# Side-chain edits in a nanobody directed at a cyanobacterial lysozyme inhibitor domain

The target is a C-type lysozyme inhibitor domain-containing protein from Cyanophyceae, possibly represented here by a single domain. Its binding site combines a surface of β-strands with neighbouring loops. All structures and binding outcomes described here are computed, and none is measured.

Target sequence: MKIIRCFSQATAMFVFLTLTMILGLNANLKVEAHSVCGLKKETAAFKTKSYLVTICPGEASFQLILTYHDGTGYKRIPVQQEGRRFRGSDGKNNYIIDRQVFVIGTDGKQPIREVVLESR

Starting nanobody (VHH): QVQLQESGGGLEQPGGSLRLSCATSGVLSRFLLTGWYRQAPGKQRELVATFDRLGRTDYADFVEGRFTISRDNAKNTVYLQMNGLRPEDTAVYYCHALEPTGGSVDLIKYWGQGTQVTVSS

Folding the sequences together gives this model.
């Protein structure tokens, strides 16, 4: 029956064309890395009133990159993921960040607490 | 508007050395990350080396200890010392820098025009 032969050839050509389009599209859609994480793909980024907080992969732990919006400060703090949040310390301060809030705690002081305004 | 200008490329033999320079019109110590990318014919641009604001350096695995990134903040210049050159290092090398926008999770990205490095086979 000639219908089976025609259907089989059309199916093979359609699959070949769709595979070529998918591969070509994927090759053209690669996005160059462009974060403070450099060679590592950024895990997350958060904006607050005062800070840009970026989470980078690390060898033994994640790294929190803390930047002041006015350019006055820059820190790199080891952090661990605890569910949807990251927590760590630089020895003096304790840091917590998630999609809702950024907290800097210092022994004997009121914590700095800022709402997350933008994240990715 | 920050501008980046690369220099120091050229033709070299395998095992040879080159020093690339990237002069910046901005204040080098203000960038969050500065680095070198390369692009060989028919390949995607790939990161070679970075220098962060704290002076930490990082290198792609293919560098294998042969390249060294450095900076001179007084001259607003970033360097890439390239030793033990191989034919596979043939590419256009681009200087790259990141700057905060002052209120966004996105960063401002700057690129130089590139400098050609050719290592004979």
């Amino acid at each position: 029956m000639k219908i089976i032969r025609c259907f089989s050839q059309a199916t093979a050509m359609f699959v070949f064309l769709t595979l070529t389009m998918i591969l070509g599209l994927n090759a053209n859609l690669k996005v160059e890395a462009h974060s403070v994480c450099g060679l590592k793909k950024e895990t997350a980024a958060f904006k607050t009133k005062s800070y840009l907080v970026t989470i980078c992969p690390g060898e033994a732990s994640f790294q929190l990159i803390l930047t002041y919006h006015d350019g006055t400060g820059y820190k790199r703090i080891p952090v661990q993921q605890e569910g949807r949040r990251f927590r760590g310390s630089d020895g003096k301060n304790n840091y917590i960040i998630d999609r809702q809030v950024f907290v800097i705690g210092t022994d004997g002081k009121q914590p700095i607490r800022e709402v997350v305004l933008e994240s990715r | 508007q920050v501008q980046l200008q690369e220099s120091g490329g050229g033709l070299e033999q395998p095992g040879g050395s080159l020093r690339l320079s990237c002069a910046t019109s901005g204040v080098l110590s203000r960038f969050l990350l500065t680095g070198w990318y390369r692009q060989a014919p028919g390949k995607q641009r790939e990161l070679v080396a970075t220098f962060d604001r704290l002076g930490r350096t990082d290198y792609a695995d293919f560098v294998e200890g042969r390249f060294t990134i450095s900076r001179d903040n007084a001259k607003n210049t970033v360097y890439l010392q390239m030793n033990g050159l191989r034919p596979e290092d043939t590419a256009v090398y681009y200087c790259h820098a990141l700057e905060p926008t002052g209120g966004s999770v996105d960063l401002i990205k700057y690129w130089g025009q590139g400098t050609q490095v050719t290592v004979s086979s």

Numbering is sequential along each chain and follows no antibody scheme. On the target, the strands contribute Ala45 to Lys47, Leu52, Thr67, Tyr74, Arg76, Glu118 and Arg120, while the loops include Glu32 to Leu39 and His69 to Thr72. The nanobody approaches with its three binding loops (CDR1 to CDR3) and part of its framework. Every edit is in the nanobody, and each variant is built from and compared with the current lead, initially the starting design.

## Tyr59 to His

Changing Tyr59 to His leaves predicted affinity essentially unchanged. Either ring at this CDR2 position only grazes target Leu39, so there is probably little to gain or lose. The current lead keeps Tyr59.

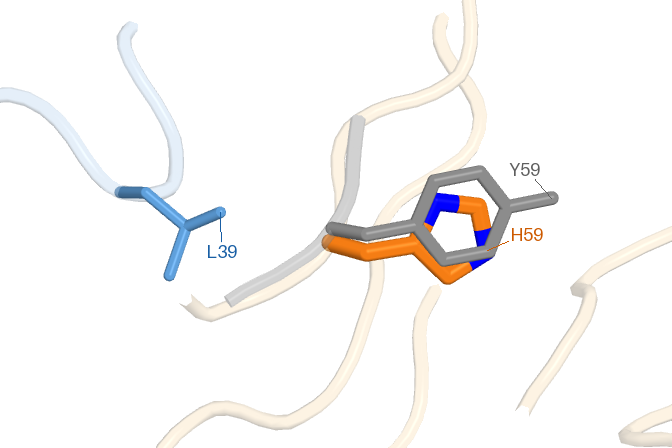
Tyr59 to His beside target Leu39, with the old side chain gray, the new one orange and target residues blue. The close-ups each come from a single predicted structure, whose polar contacts are dashed; a bond that most other predictions lack is treated as absent in the text.

## Asp52 to Gln

With Asp52 changed to Gln, predicted affinity decreases sharply. The CDR2 aspartate makes only glancing contact with target Tyr74, and the variant cannot be placed reliably on the target. So faint a contact does not explain the loss, and the edit is dropped.

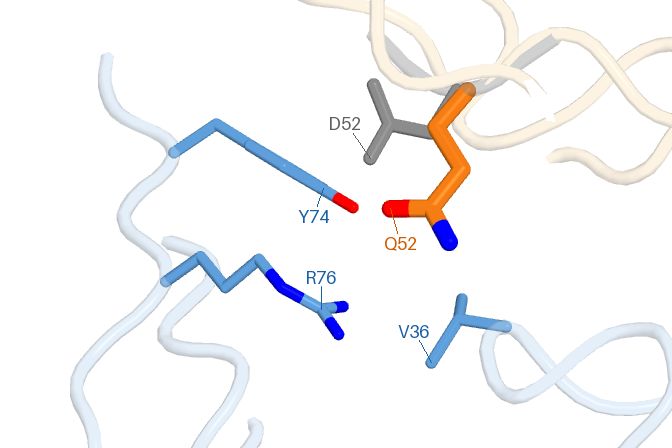
Asp52 to Gln, overlaid on the earlier pose, with target Val36, Tyr74 and Arg76.

## Asp52 to Arg

Changing Asp52 to Arg is also expected to hurt severely, and again no dependable pose emerges. Both replacements lengthen the side chain and remove its negative charge, suggesting that a short acid suits this position near target Arg76. Asp52 stays.

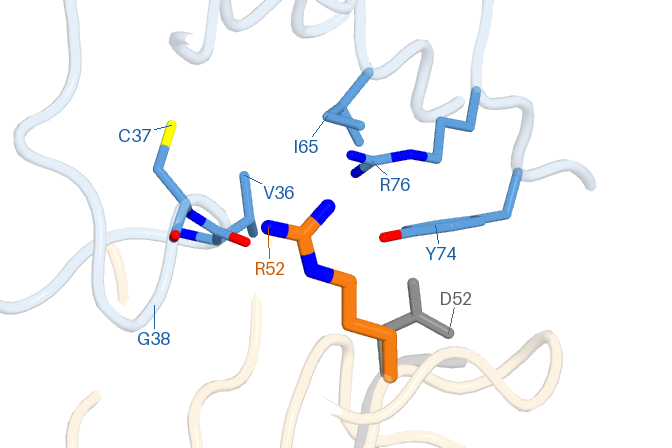
Asp52 to Arg, overlaid on the earlier pose, with target Val36, Tyr74 and Arg76.

## Arg56 to Asp, Gly102 to Thr and Val105 to Asn

Combining Arg56 to Asp, Gly102 to Thr and Val105 to Asn greatly decreases predicted affinity. In the current lead, Arg56 of CDR2 lies against the like-charged target Arg76, and Gly102 of CDR3 brushes target His69. Val105 nestles among target Ala45, Phe46, Lys47, Leu52, Glu118 and Arg120. Burying a polar amide there could be costly, but the variant's pose is uncertain and no edit is isolated. None is kept.

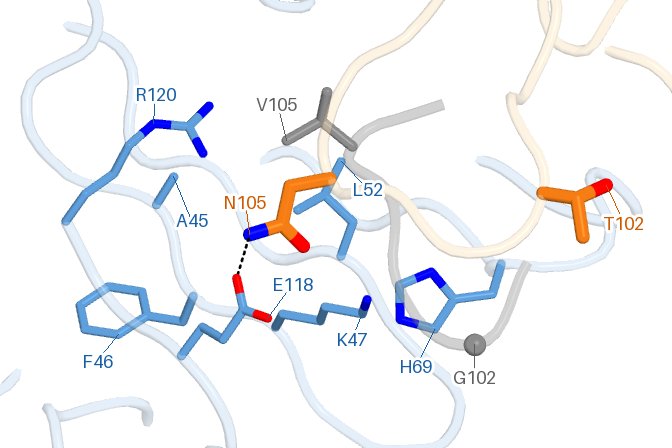
Val105 to Asn and Gly102 to Thr, with target Ala45, Phe46, Lys47 and His69.

## Gly103 to Arg

Predicted affinity increases when Gly103 becomes Arg. Both residues form a backbone hydrogen bond from CDR3 to target Lys47, while framework Gln44 loses its contact with target Lys30. These contacts do not account for the gain, though replacing a flexible glycine may steady the loop. This variant becomes the current lead.

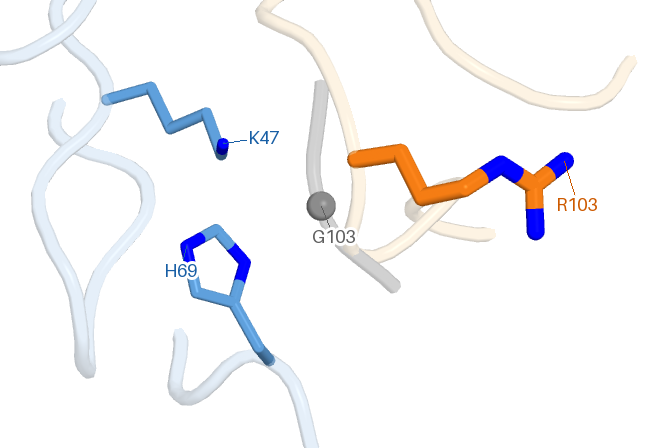
Gly103 to Arg, with target Lys47 and His69.

## Arg53 to Gly and Leu54 to Ala

Together, Arg53 to Gly and Leu54 to Ala are expected to hurt badly. Both original CDR2 side chains rest on target Tyr74. Arg53 also hydrogen-bonds to the backbone of target Gly71, and Leu54 reaches target Arg76. Shortening both plausibly uncovers the aromatic ring, and the pose becomes unreliable. The pair is discarded.

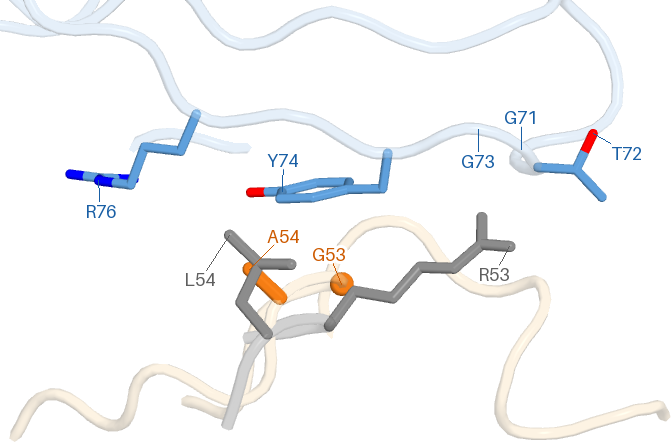
Arg53 to Gly and Leu54 to Ala, with target Gly71, Tyr74 and Arg76.

## His96 to Tyr and Lys109 to Leu

Pairing His96 to Tyr with Lys109 to Leu brings a large decrease in predicted affinity. The original residues, at opposite ends of CDR3, both touch target His34. A larger ring or a branched side chain may fit poorly around it, but without a trustworthy pose the cause stays open. Neither edit is retained.

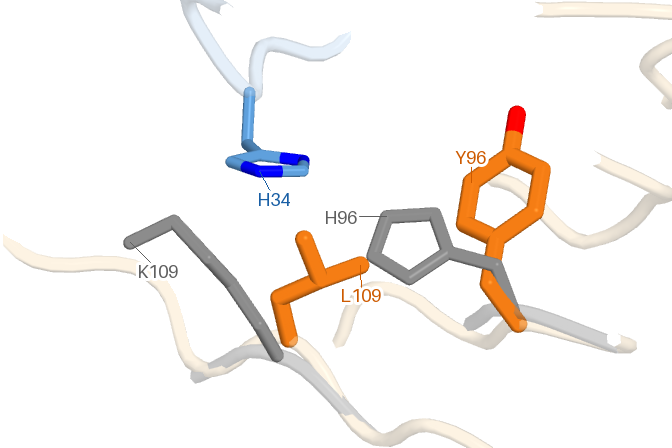
Lys109 to Leu and His96 to Tyr, overlaid on the earlier pose, with target His34.

## Asp58 to Ser and Leu107 to Gly

Asp58 to Ser with Leu107 to Gly is expected to hurt considerably. In the current lead, Asp58 of CDR2 meets target Leu39, and Leu107 of CDR3 meets target Ser35. Trimming both may remove support along this target loop, and the variant finds no convincing placement. It is set aside.

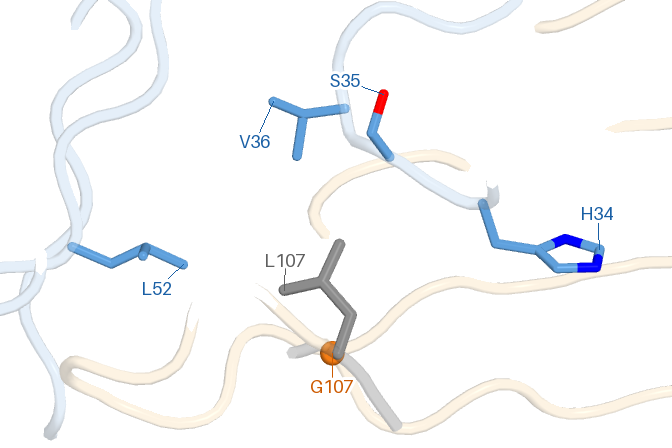
Leu107 to Gly, overlaid on the earlier pose, with target Ser35, Val36 and Leu52.

## Leu54 to Ala

On its own, Leu54 to Ala decreases predicted affinity steeply and leaves the pose in doubt. A methyl group presumably cannot cover target Tyr74 and Arg76 as leucine does. This edit alone could therefore account for the earlier loss alongside Arg53 to Gly. Leu54 stays.

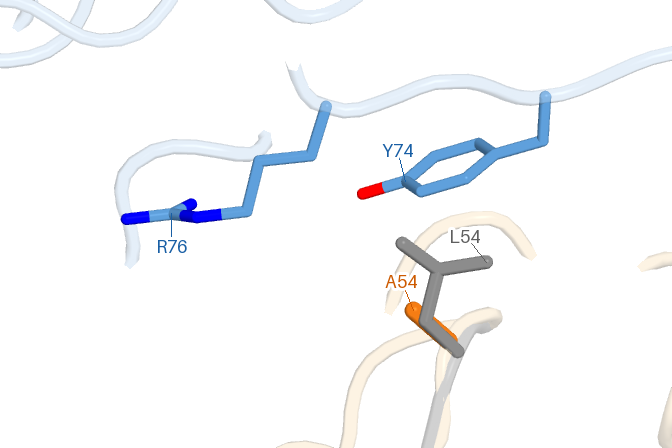
Leu54 to Ala, overlaid on the earlier pose, with target Tyr74 and Arg76.

## Leu33 to Arg, Tyr59 to Pro and Leu107 to Pro

Predicted affinity decreases heavily with Leu33 to Arg, Tyr59 to Pro and Leu107 to Pro. Beforehand, Leu33 of CDR1 skims target Ser35, Val36 and Gly38, Tyr59 grazes target Leu39, and Leu107 rests on target Ser35. Proline restricts the backbone and removes its hydrogen-bond donor, so either proline might distort the nanobody. No reliable pose confirms this, and the set is dropped.

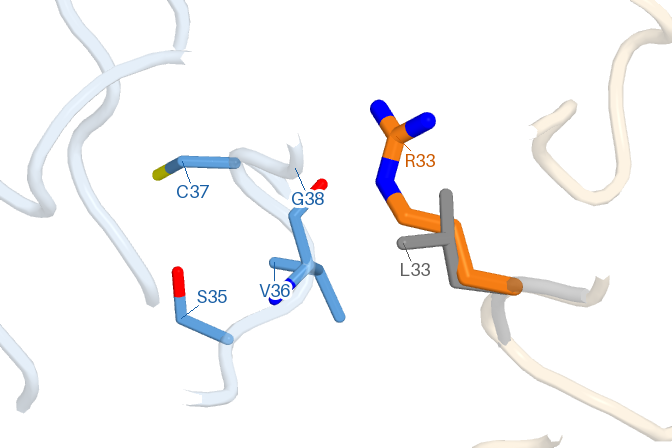
Leu33 to Arg, overlaid on the earlier pose, with target Ser35 to Gly38.

## Tyr59 to Gln and Leu107 to Tyr

The pair Tyr59 to Gln and Leu107 to Tyr is expected to help. Gln59 remains marginal to target Leu39. Tyr107 keeps the contact with target Ser35, extends it to Val36, and hydrogen-bonds to the Val36 backbone and to Glu42. Framework Tyr37 also gains packing and a hydrogen bond with target His34. A broad ring with a polar tip seems suited to this mixed surface, although neither edit is tested alone. Both enter the current lead.

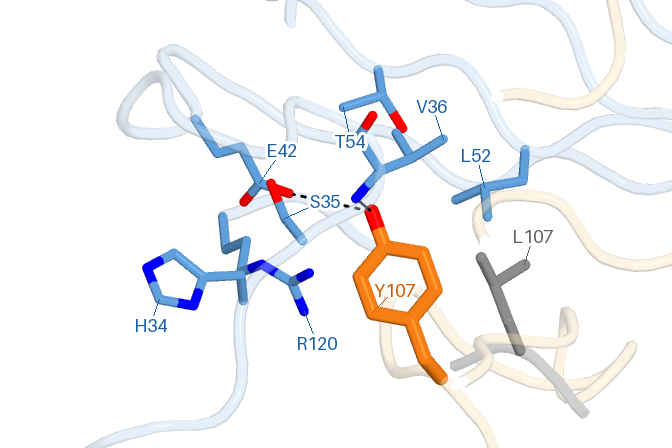
Leu107 to Tyr, with target Ser35, Val36 and Glu42.

## Arg53 to Gly, Arg56 to Val and Val105 to Ile

Making Arg53 to Gly, Arg56 to Val and Val105 to Ile together decreases predicted affinity. Gly53 loses the hydrogen bond to target Gly71 and scarcely reaches Tyr74, while Val56 has no lasting target contact. Ile105 trades target Leu52 for Ser119 and adds a backbone hydrogen bond to Glu118. Nanobody Asp52 gains a salt bridge with target Arg76, and Pro100 meets target His69 and Gly71. These gains apparently fall short, and the current lead stands.

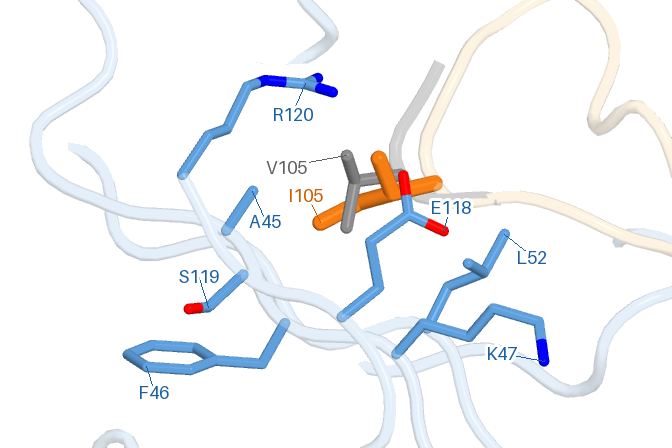
Val105 to Ile, with target Phe46, Leu52, Glu118 and Arg120.

## Arg56 to Val and Val105 to Ile

With only Arg56 to Val and Val105 to Ile, predicted affinity holds about level. Val56 again loses touch with target Arg76, the Asp52 salt bridge appears, and Ile105 makes the same contacts. Gains and losses may cancel, and neither edit is adopted. The comparison assigns the preceding decrease to Arg53 to Gly, probably through its lost hold on target Gly71 and Tyr74.

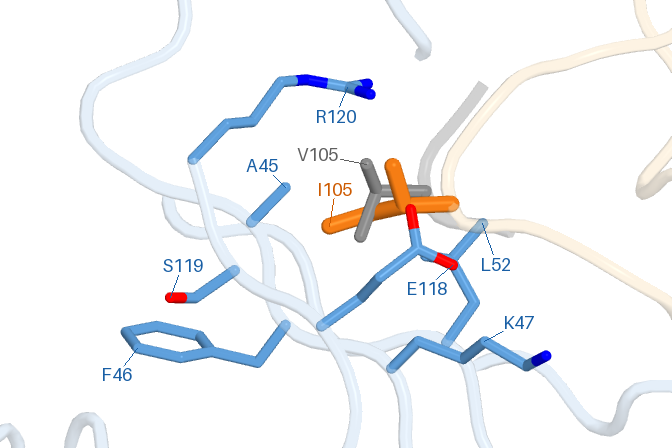
Val105 to Ile, with target Ala45, Lys47, Ser119 and Arg120.

## Asp58 to Ile and Tyr107 to Asn

Asp58 to Ile plus Tyr107 to Asn is expected to hurt greatly. Asparagine can form hydrogen bonds, but probably lacks the reach to span target Ser35, Val36 and Glu42 as tyrosine does. Ile58 also removes a charge beside target Leu39. The pose is unresolved, the effects cannot be separated, and neither edit is kept.

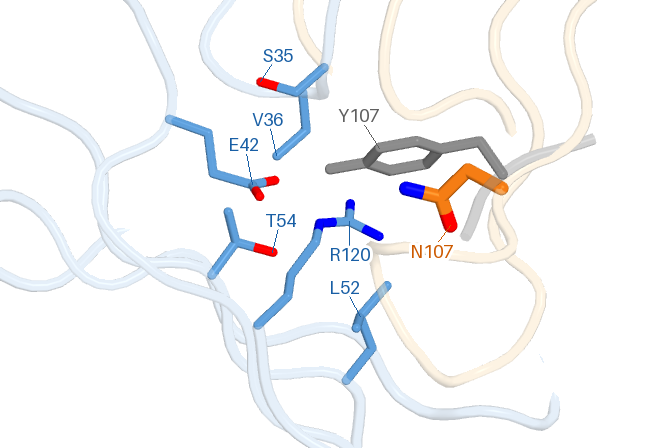
Tyr107 to Asn, overlaid on the earlier pose, with target Ser35, Val36 and Glu42.

## Arg30 to Lys and Leu98 to Val

A large decrease in predicted affinity follows Arg30 to Lys and Leu98 to Val. In CDR1, Arg30 hydrogen-bonds to the backbones of target Asp70 and Gly71, whereas Lys30 holds no stable contact. In CDR3, Leu98 rests on target Ser35, but Val98 only brushes His34. Tyr107 loses its bond to target Val36 while gaining contacts with Leu52 and Thr54. Both edits are conservative, yet arginine's forked tip and leucine's length may matter here. The originals remain.

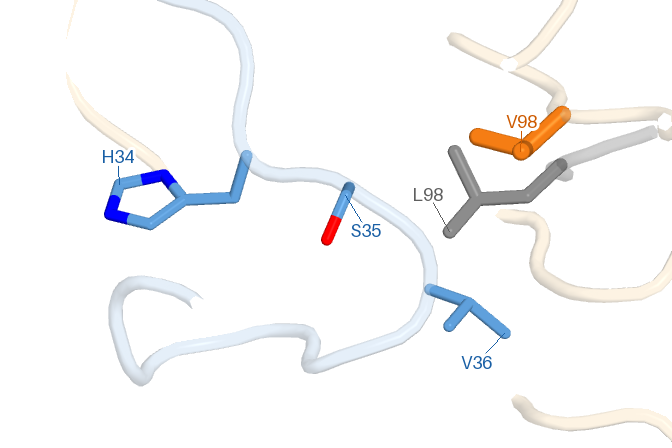
Leu98 to Val, with target His34, Ser35 and Val36.

## Leu32 to Met, Leu33 to Ile and Tyr107 to Val

The set Leu32 to Met, Leu33 to Ile and Tyr107 to Val is expected to hurt severely. In the current lead, Leu32 of CDR1 lies against target Thr67 and Tyr74, and Leu33 skims the target loop around Val36. Val107 cannot reproduce tyrosine's side-chain hydrogen bonding, a plausible cause, but the pose is too uncertain to exonerate the CDR1 edits. None is carried forward.

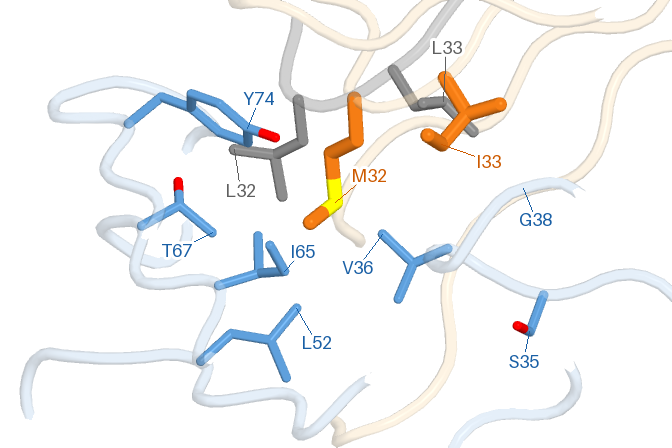
Leu32 to Met and Leu33 to Ile, with target Val36, Thr67 and Tyr74.

## Leu32 to Pro, Leu33 to Arg and Gly102 to Ile

Combining Leu32 to Pro, Leu33 to Arg and Gly102 to Ile increases predicted affinity. Pro32 preserves the contacts with target Thr67 and Tyr74. Arg33 replaces a glancing contact with packing against target Val36 and Gly38, plus a hydrogen bond to the Val36 backbone. Where Gly102 brushed target His69, Ile102 rests on Lys49 and His69 and forms a backbone hydrogen bond to Lys47.

Nearby, nanobody Thr101 gains a backbone bond to target His69, Val105 loses its bond to target Arg120, and Tyr107 exchanges target Ser35 for Leu52. Closer packing in both CDRs probably contributes, so the credit remains shared. Arg33's earlier appearance in a discarded set evidently says little about its individual merit. All three edits join the current lead.

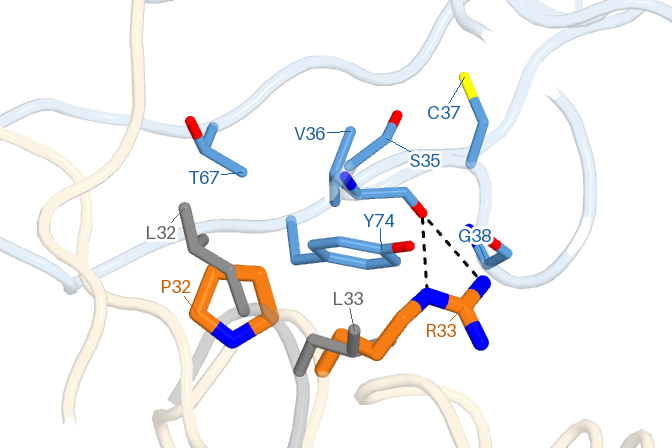
Leu33 to Arg and Leu32 to Pro, with target Val36, Gly38, Thr67 and Tyr74.

## Tyr107 to Lys

Changing Tyr107 to Lys decreases predicted affinity sharply. In the current lead, the tyrosine covers target Val36, Leu52 and Thr67 and hydrogen-bonds to Thr67. Lysine keeps Leu52 and forms a salt bridge with target Glu42, but also approaches the positive Arg120. The pose shifts, and nanobody Thr101 loses its bond to target His69. The salt bridge seems a poor exchange for the ring's packing, and Tyr107 stays.

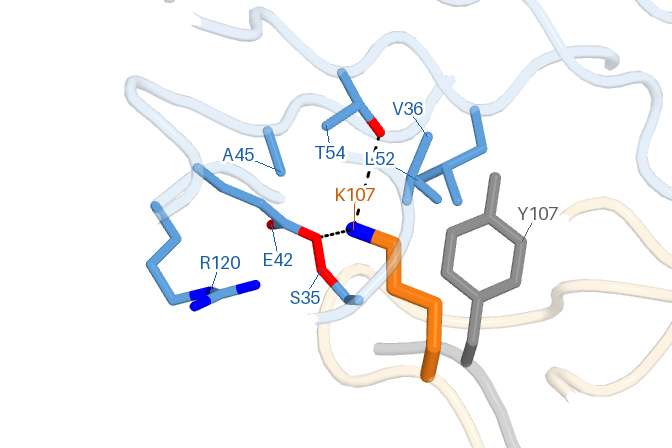
Tyr107 to Lys, with the old binder overlaid on the new pose, near target Glu42, Leu52 and Arg120.

## The resulting design

The best design carries Leu32 to Pro, Leu33 to Arg, Tyr59 to Gln, Gly102 to Ile, Gly103 to Arg and Leu107 to Tyr. Its predicted affinity is far above that of the starting nanobody, and its interface is modelled with confidence.

Final sequence: QVQLQESGGGLEQPGGSLRLSCATSGVLSRFPRTGWYRQAPGKQRELVATFDRLGRTDQADFVEGRFTISRDNAKNTVYLQMNGLRPEDTAVYYCHALEPTIRSVDYIKYWGQGTQVTVSS

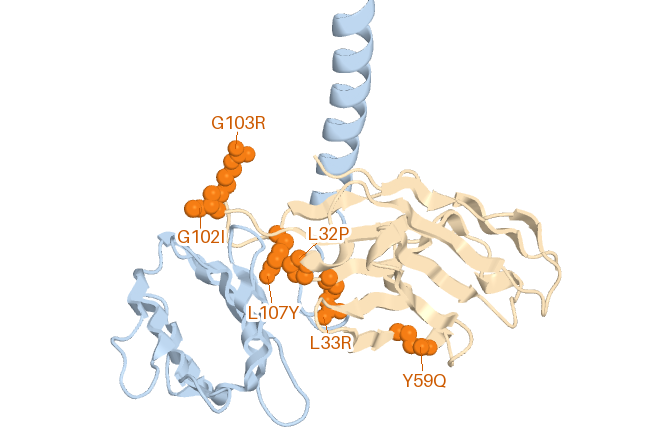
The final complex, with the target pale blue, the nanobody pale orange and side chains that differ from the start as orange spheres.

## What the predictions favor against this target

In CDR2, the predictions favor substantial side chains over target Tyr74: leucine at 54, and arginine at 53, which also reaches the target Gly71 backbone. Asp52 is best kept short and acidic, while position 59 appears tolerant of His or Gln.

In CDR3, they favor tyrosine at 107 against target Val36, Leu52 and Thr67, a branched hydrophobic residue at 105 against target Ala45 to Lys47, and arginine over glycine at 103. Asp106 supplies a salt bridge to target Arg120, though it is never varied. Pro32 beside target Tyr74, Arg33 along target Val36 and Ile102 against target Lys49 and His69 are supported as a group.

The clearest things to avoid are truncating 53 or 54, placing Gln or Arg at 52, and exchanging Tyr107 for lysine. Combined edits also counsel caution with a polar residue at 105, a small one at 107, and changes at 30, 58, 96, 98 and 109.